Scientist: The target is a bacterial catechol 2,3-dioxygenase-like lactoylglutathione lyase family enzyme: MAMRRSFPTVLSDRLPETRDFYVDLLGFEVAFDSDWYVALRRSDRDAEHELALWAVGHELVPPPYRADPGGVILTFLVDDVDAVHAEARRLRIPVVAPPRDLFHGRRQMLVTDPNGMLVEVSSPSTPSPAFAAEIRRRGRAPETTG

The starting antibody Fv is: VH: QVQLQESGPGLVKPSETLSLTCTVSGFSITPYWIHWVRQAPGKGLEWLGVIDGEGDSYYNTPFTSRLTISVDTSKNQFSLKLSSVTAADTAVYYCARQAFSFLDHWGQGTLVTVSS VL: EIVLTQSPDFQSVTPKEKVTITCRASQSLQMKFHWYQQKPDQSPKLLIKHIFVLMSGIPSRFSGSGSGTDFTLTINSLEAEDAATYYCQQFQSEVWTFGQGTKLEIK

A model of the two together, with the target as the first chain:
């Protein structure tokens, strides 16, 4: 059996604000919009990206699961995280951690969406020499340039 | 309930300084950009500038020498001063709150007439 | 700077008519494009955000469409209360710009 698509669905009690966040900061387009379900899509080169939003109180969400998001980071790898950071500043989106180069080869920024979901926006950077050496010794290298 | 309300004198003499206040309520001003937009009688909307609750501001190019926008976070107030006014500065002045890429809440506006 | 040019500047309309207002951008835009309504003697209010998403409380007779450089606001069955001036706005560049406005009046 083949998997046709996979994408996260974010539960929200503030669907319009959540939609606006992903559209304005991350350049998603609205493929479908309603009072309980939103479909967001973005196409870049030969890649398609999807994100869905559901009203957290909708009857299709079983009651024990109508909760704030937790234990998940939504990760978006982009060409230039500093440009996204400048856009977050212009949009007055709170930045949890401004862009900085991490040892494992990502220049990472952290923001929160309107639901408190942690969102990583990252671009490639050079990993530390110590980490690069450790990965060569163990046989797997992280993404370092894109 | 988000509210913005402009206040200030309705009449200002030429060459003097126009001074307005925008009082906000129903939201914390620190994370939001507040815009000033004006509209001359019978004309369209003219963007003047923007400021956030931390005092970072940007002005439209024609106004950079005459315009000052400021914030007093303790009073939830934003202020506009426009120096050396002429009859061309007669307009209704609005403050508006930025959400993402749009202005989601506007004040009622206040008319300022520049007349000798 | 991105210039927004609306058409027409003014239109005299009859209730129940379908009305179309256009906004042309000097450069291609993405989703940071919005419409505002200003009724006589009132402040502007946000009508449609992100090209076609109606703000809460806006009647379904209003719709937005477009892409690239050409954007359209449509009122499918005009009501007398829709007599207002309509402005487009963009945020894709660092400078905020509005269209010059389209005024609708009832015949």
């Amino acid at each position: 059996m083949a998997m046709r698509r996979s994408f996260p669905t974010v539960l929200s009690d503030r669907l319009p604000e959540t939609r606006d966040f992903y559209v304005d900061l991350l350049g998603f387009e609205v493929a479908f919009d309603s009072d309980w379900y939103v479909a967001l899509r973005r196409s870049d080169r030969d890649a398609e990206h999807e994100l869905a939003l559901w009203a957290v109180g909708h009857e299709l969400v079983p009651p024990p699961y109508r909760a704030d998001p937790g234990g998940v980071i939504l990760t978006f790898l982009v060409d230039d995280v500093d440009a996204v950071h400048a856009e977050a500043r212009r949009l007055r989106i709170p930045v949890v951690a401004p862009p900085r180069d991490l040892f494992h080869g990502r220049r990472q920024m952290l923001v929160t969406d309107p639901n408190g979901m942690l969102v990583e926006v990252s671009s490639p950077s050079t990993p530390s020499p110590a980490f690069a050496a450790e990965i060569r010794r163990r046989g797997r290298a992280p993404e370092t340039t894109g | 309930q988000v509210q913005l309300q402009e206040s200030g004198p309705g009449l200002v003499k030429p060459s003097e300084t126009l001074s307005l206040t925008c009082t906000v309520s129903g939201f914390s001003i620190t994370p939001y950009w507040i815009h000033w937009v004006r509209q001359a009688p019978g004309k369209g909307l003219e963007w003047l500038g923007v400021i956030d609750g931390e005092g970072d501001s940007y002005y439209n190019t024609p106004f950079t020498s005459r315009l000052t926008i400021s914030v007093d976070t303790s009073k939830n107030q934003f202020s506009l001063k426009l120096s050396s006014v002429t009859a061309a500065d007669t307009a209704v002045y609005y403050c508006a709150r930025q959400a993402f890429s749009f202005l989601d809440h506007w004040g009622q506006g206040t008319l300022v007439t520049v007349s000798s | 700077e991105i210039v927004l040019t609306q058409s027409p500047d003014f239109q005299s309309v009859t209730p129940k008519e379908k009305v179309t207002i256009t906004c042309r951008a000097s450069q291609s835009l993405q989703m940071k494009f919005h419409w505002y309504q200003q009724k006589p003697d009132q402040s502007p209010k946000l009508l449609i955000k992100h090209i076609f998403v109606l703000m809460s409380g806006i009647p379904s007779r209003f719709s937005g469409s477009g892409s690239g450089t050409d954007f359209t606001l449509t009122i499918n069955s005009l009501e007398a209360e829709d007599a207002a001036t309509y402005y487009c706005q963009q945020f894709q560049s660092e400078v905020w710009t509005f269209g010059q406005g389209t005024k609708l009046e009832i015949k």

Colleague: All structures and effects on binding here are computed predictions, plausible perhaps, but not measurements.

Scientist: With each chain numbered sequentially, and H: and L: marking the binder's heavy and light chains, which way, if any, would H:Q98M + L:H50Y move predicted binding?

Colleague: Downward, by prediction. H:Gln98 in CDR-H3 trades its amide for a nonpolar side chain, and L:His50 in CDR-L2 becomes a larger aromatic. Neither the starting design nor this mutant docks reliably, so contacts cannot explain the drop. The start remains the parent sequence.

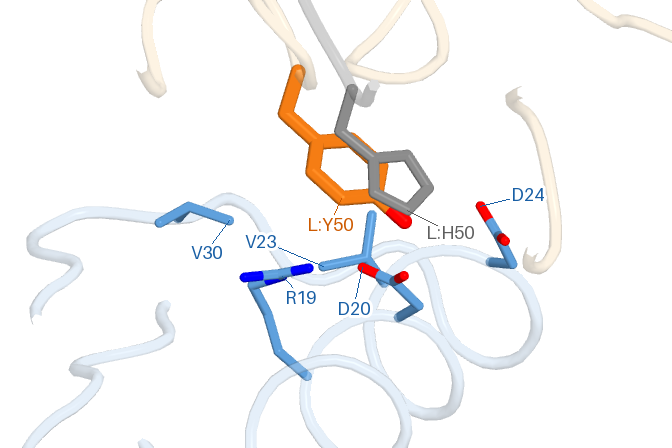
L:H50Y is shown with target Arg19, Asp20, Val23, Asp24 and Val30, with the old side chain gray, the new one orange and target residues blue. Throughout, dashed lines are the polar contacts of just the one model drawn; only those that persist from model to model count as bonds in the text.

Scientist: Is H:F102L predicted to lose or gain affinity relative to the parent sequence?

Colleague: It loses predicted affinity. Leucine keeps this CDR-H3 position hydrophobic but gives up the flat aromatic ring. Hydrophobicity alone may be insufficient here, though there is no dependable model of the complex to confirm that.

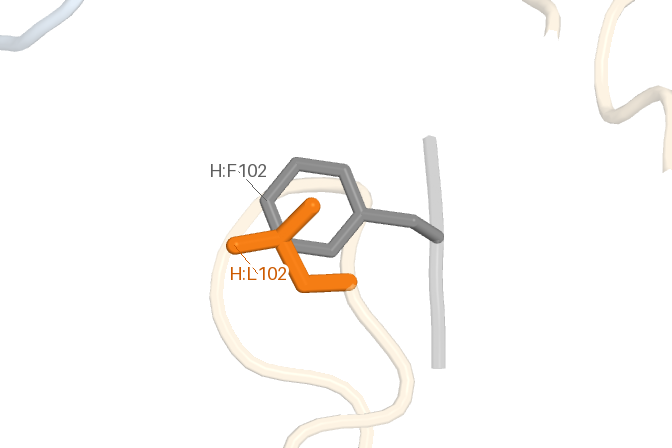
H:F102L is shown with the old binder laid onto the new pose and no target residue near enough to draw.

Scientist: Should I expect H:W33L + L:K49L to leave binding intact, or change it?

Colleague: Expect a change for the worse. H:Trp33 in CDR-H1 loses its large ring system, and framework residue L:Lys49 loses its positive charge. The binder's placement stays uncertain, and either mutation could be responsible.

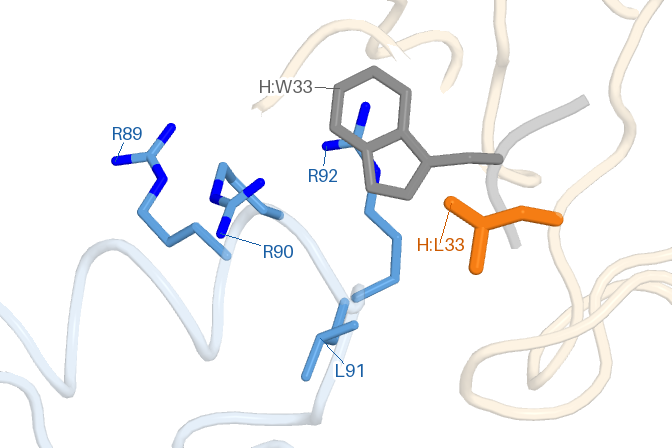
H:W33L is shown with target Arg89, Arg90, Leu91 and Arg92.

Scientist: Does L:F91Y tend to improve or spoil modelled binding?

Colleague: It tends to spoil it in the predictions. Tyrosine adds a hydroxyl to L:Phe91 in CDR-L3. Burying a hydroxyl without a partner is generally costly, but the docking is too doubtful to say whether that happens here.

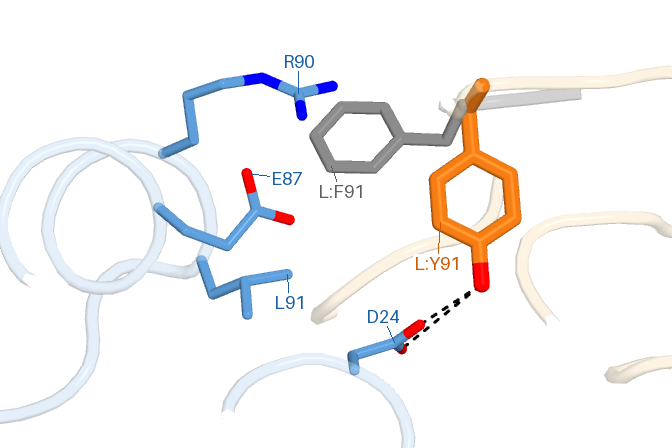
L:F91Y is shown with target Asp24, Glu87, Arg90 and Leu91.

Scientist: Would H:F102R + L:M31F be expected to bind less well than the parent sequence?

Colleague: Yes, weaker binding is predicted. A flexible, positively charged side chain replaces the ring of H:Phe102, while a rigid ring replaces the pliable L:Met31 in CDR-L1. No trustworthy interface emerges, and their effects cannot be separated.

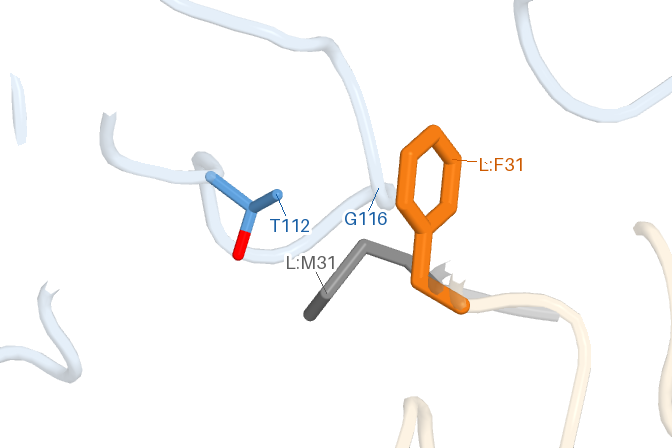
L:M31F is shown with target Thr112 and Gly116, with the old binder laid onto the new pose.

Scientist: In what direction, if any, would L:F91L move computed binding?

Colleague: Downward, as modelled. This CDR-L3 side chain stays nonpolar but becomes smaller and branched. That suggests the size or shape of phenylalanine matters, although I have no reliable contacts to compare.

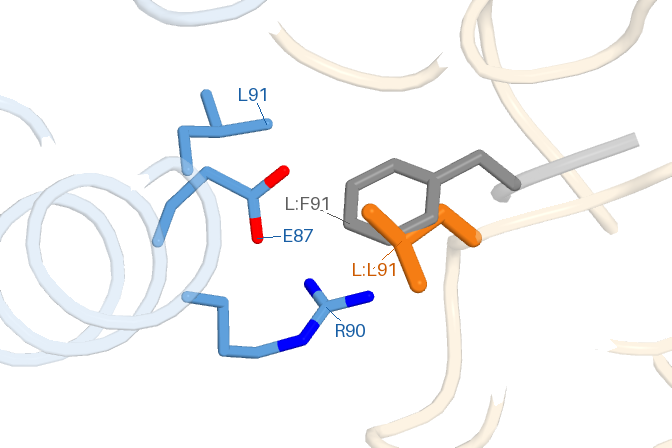
L:F91L is shown with target Glu87, Arg90 and Leu91.

Scientist: Does L:F91G lose or gain modelled affinity?

Colleague: It is predicted to lose affinity. Glycine removes the side chain and can loosen the loop. The binding geometry remains unresolved, but with tyrosine, leucine and glycine all doing worse, a plain aromatic ring seems preferred.

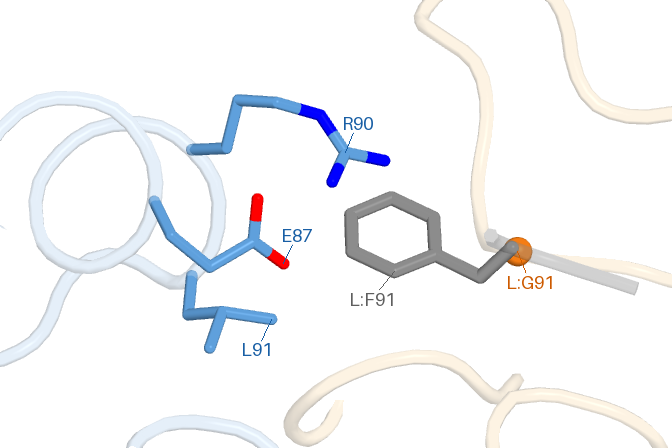
L:F91G is shown with target Glu87, Arg90 and Leu91.

Scientist: Should I expect H:S101H to leave binding intact, or change it?

Colleague: The predicted change is for the worse. The small hydroxyl side chain of H:Ser101 in CDR-H3 gives way to a bulkier imidazole. Crowding is conceivable, but neither version settles convincingly on the target.

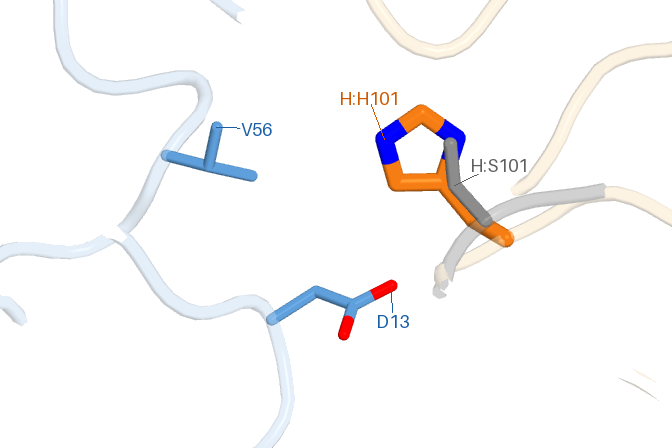
H:S101H is shown with target Asp13 and Val56, with the old binder laid onto the new pose.

Scientist: Is H:Q98R predicted to improve or spoil binding?

Colleague: It is expected to spoil it. In CDR-H3, the glutamine amide can both donate and accept hydrogen bonds, whereas the longer, charged arginine side chain only donates. Without a credible docking, I cannot tell which difference counts.

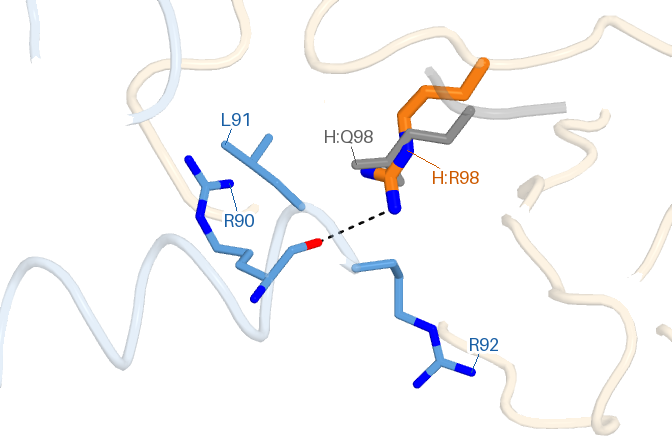
H:Q98R is shown with target Arg90, Leu91 and Arg92.

Scientist: Is weaker binding expected from H:F102N + L:F52Y?

Colleague: Yes, weaker binding is predicted. H:Phe102 becomes a short polar amide, and L:Phe52 in CDR-L2 gains a hydroxyl. The interface is still undefined, and the result for the pair does not tell us how either mutation behaves alone.

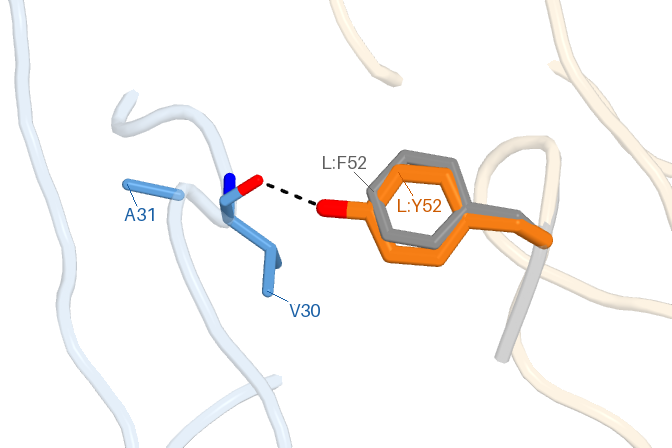
L:F52Y is shown with target Val30 and Ala31.

Scientist: Which way, if any, would H:Q98L move modelled binding?

Colleague: Downward, by prediction, again without dependable contacts. Leucine and arginine each fare worse than glutamine, as does methionine within a pair, so the neutral amide may be useful. The parent sequence is still the starting one.

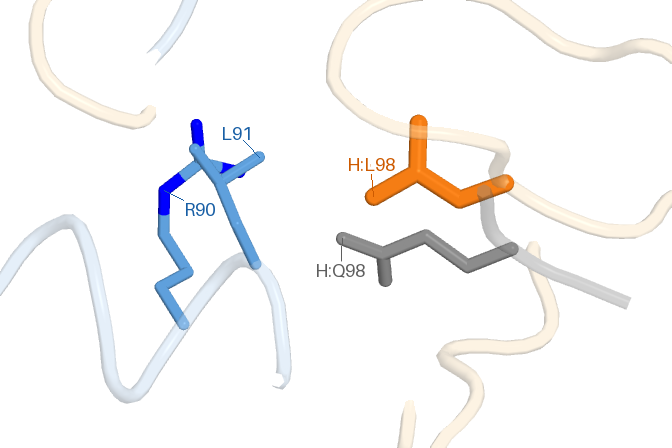
H:Q98L is shown with target Arg90 and Leu91.

Scientist: Is H:F102Y expected to lose or gain affinity relative to the parent sequence?

Colleague: It gains a great deal of predicted affinity. With phenylalanine the binder has no settled placement, but now it docks confidently, with H:Tyr102 resting against target Asp20 and hydrogen bonding to it. A tyrosine hydroxyl is a good donor for a carboxylate, and I infer that the ring holds it at the proper reach. Leucine, arginine and asparagine all lack that combination. This mutant becomes the parent sequence.

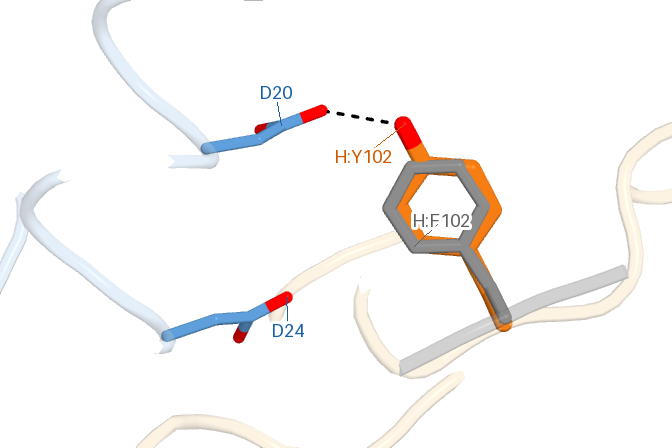
H:F102Y is shown with target Asp20 and Asp24.

Scientist: Should I expect H:Y102N to leave binding intact, or change it?

Colleague: Expect a large change for the worse. The defined docking disappears, including the hydrogen bond and packing between H:Tyr102 and target Asp20. Asparagine can donate hydrogen bonds too, but is probably too short and offers little packing surface. Tyrosine stays.

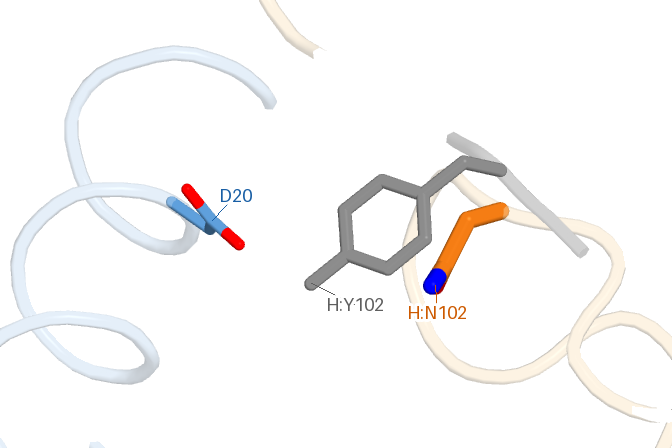
H:Y102N is shown with target Asp20.

Scientist: Does L:M31N + L:F91Q tend to improve or spoil computed binding?

Colleague: It spoils predicted binding badly. In the parent sequence, L:Met31 lies against target Val23 and Glu29, while L:Phe91 presses on target Arg90 and Leu91 and makes a backbone hydrogen bond to Arg90. The mutant cannot be placed reliably. Polar amides presumably suit these packing sites poorly, though I cannot divide the blame. Neither mutation is kept.

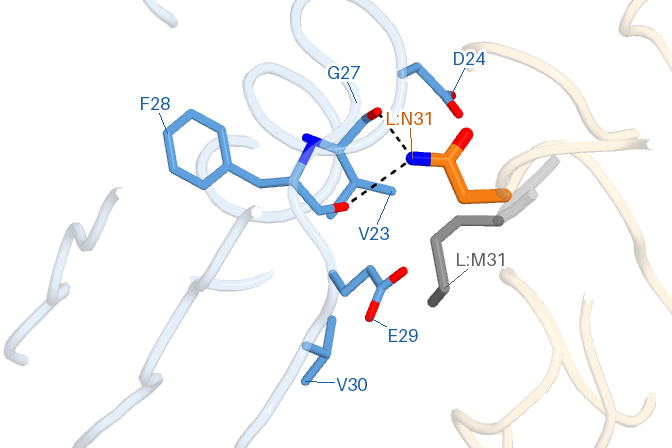
L:M31N is shown with target Val23, Asp24, Gly27, Phe28, Glu29 and Val30.

Scientist: Would L:F52Y + L:V53L be expected to bind less well than the parent sequence?

Colleague: No, better binding is predicted. In CDR-L2, L:Phe52 simply rests on target Val30, whereas L:Tyr52 hydrogen bonds to that residue's backbone. L:Val53 only grazes target Arg19 and Asp33, while the longer L:Leu53 packs against both. Elsewhere, L:Glu94 comes into contact with target Arg90.

The hydroxyl and the extra reach may both help, but neither is isolated. The earlier loss involving L:F52Y may reflect its partner, H:F102N. Both CDR-L2 mutations join the parent sequence.

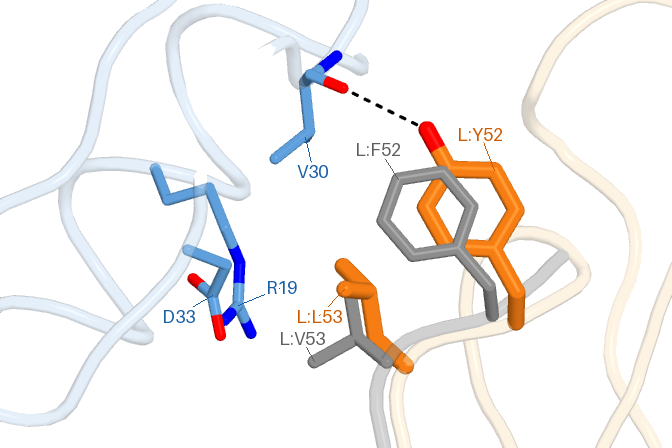
L:F52Y + L:V53L is shown with target Arg19, Val30 and Asp33.

Scientist: In what direction, if any, would H:W33A move predicted binding?

Colleague: Upward, as modelled. H:Trp33 in CDR-H1 hydrogen bonds to the backbone of target Arg90 and leans on target Arg92. Alanine gives up that bond but still touches Arg92. Meanwhile H:Gln98 gains a hydrogen bond to Arg92, and L:Tyr52 now packs against target Val30.

Removing the bulky ring may let Arg92 settle among better partners. Leucine also shrinks this position, but its poorer result comes together with L:K49L, so it is no clean comparison. H:W33A is carried forward.

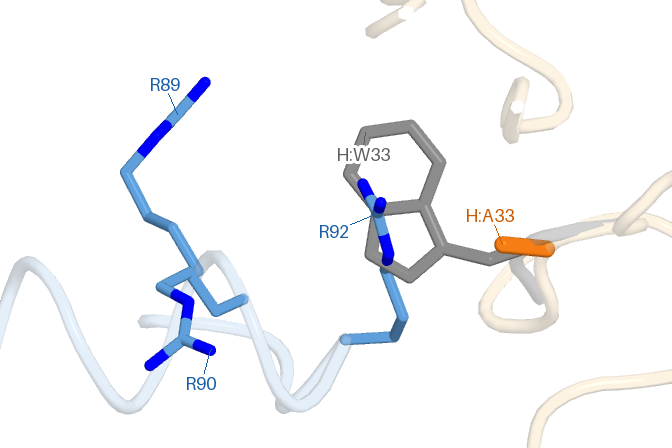
H:W33A is shown with target Arg89, Arg90 and Arg92.

Scientist: Does L:S93Y lose or gain modelled affinity?

Colleague: Neither gain nor loss is apparent in the prediction. This CDR-L3 position hydrogen bonds to target Arg90 through its own backbone, which serine and tyrosine both do, probably explaining the tolerance. The bond from H:Gln98 to target Arg92 disappears without clear cost, so that bond alone is unlikely to explain the benefit of H:W33A. The parent sequence keeps serine.

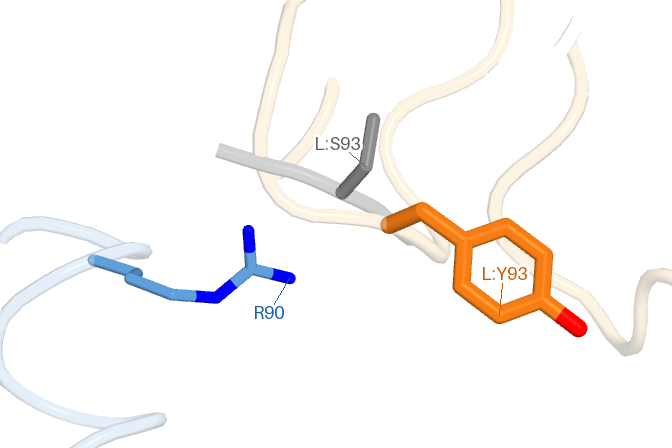
L:S93Y is shown with target Arg90.

Scientist: Which design comes out best overall?

Colleague: The one carrying H:W33A + H:F102Y + L:F52Y + L:V53L, which has a confidently modelled interface and far better predicted binding than the start: VH: QVQLQESGPGLVKPSETLSLTCTVSGFSITPYAIHWVRQAPGKGLEWLGVIDGEGDSYYNTPFTSRLTISVDTSKNQFSLKLSSVTAADTAVYYCARQAFSYLDHWGQGTLVTVSS VL: EIVLTQSPDFQSVTPKEKVTITCRASQSLQMKFHWYQQKPDQSPKLLIKHIYLLMSGIPSRFSGSGSGTDFTLTINSLEAEDAATYYCQQFQSEVWTFGQGTKLEIK

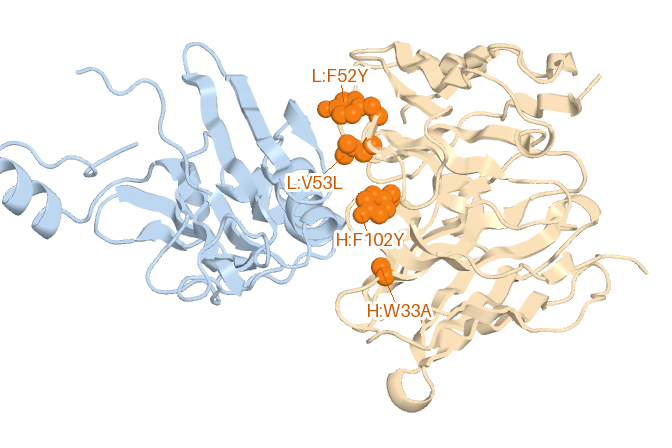
The whole final complex is shown with the target pale blue, the binder pale orange and the side chains that differ from the start as orange spheres.

Scientist: What does this target want from a binder?

Colleague: The predictions favor hydrogen bond donors and packing surfaces around the target's helical Asp20 and Asp24. H:Tyr102 is the clearest case, presenting a hydroxyl on a ring to Asp20. L:Lys49 forms a salt bridge with Asp20 despite the nearby like charge of target Arg19. H:Ser101 bonds to Asp24, L:His50 bonds to both aspartates, and H:Phe100 spreads across them and target Glu17, Phe21 and Ile93.

Around target Arg90 to Arg92, they favor a small side chain at H:Ala33, an amide at H:Gln98 and a plain aromatic ring at L:Phe91. Salt bridges join H:Asp52 to target Arg92 and L:Lys32 to target Glu87, though no mutant tests them. Near target Arg19, Val30 and Asp33, the favored pairing is the hydroxyl of L:Tyr52 with the nonpolar reach of L:Leu53.

The predictions argue against losing the ring or hydroxyl of H:Tyr102, making L:Met31 and L:Phe91 polar together, putting histidine in place of H:Ser101, or making H:Gln98 hydrophobic or positively charged. Added bulk brings no predicted benefit at L:Ser93, where the backbone makes the contact.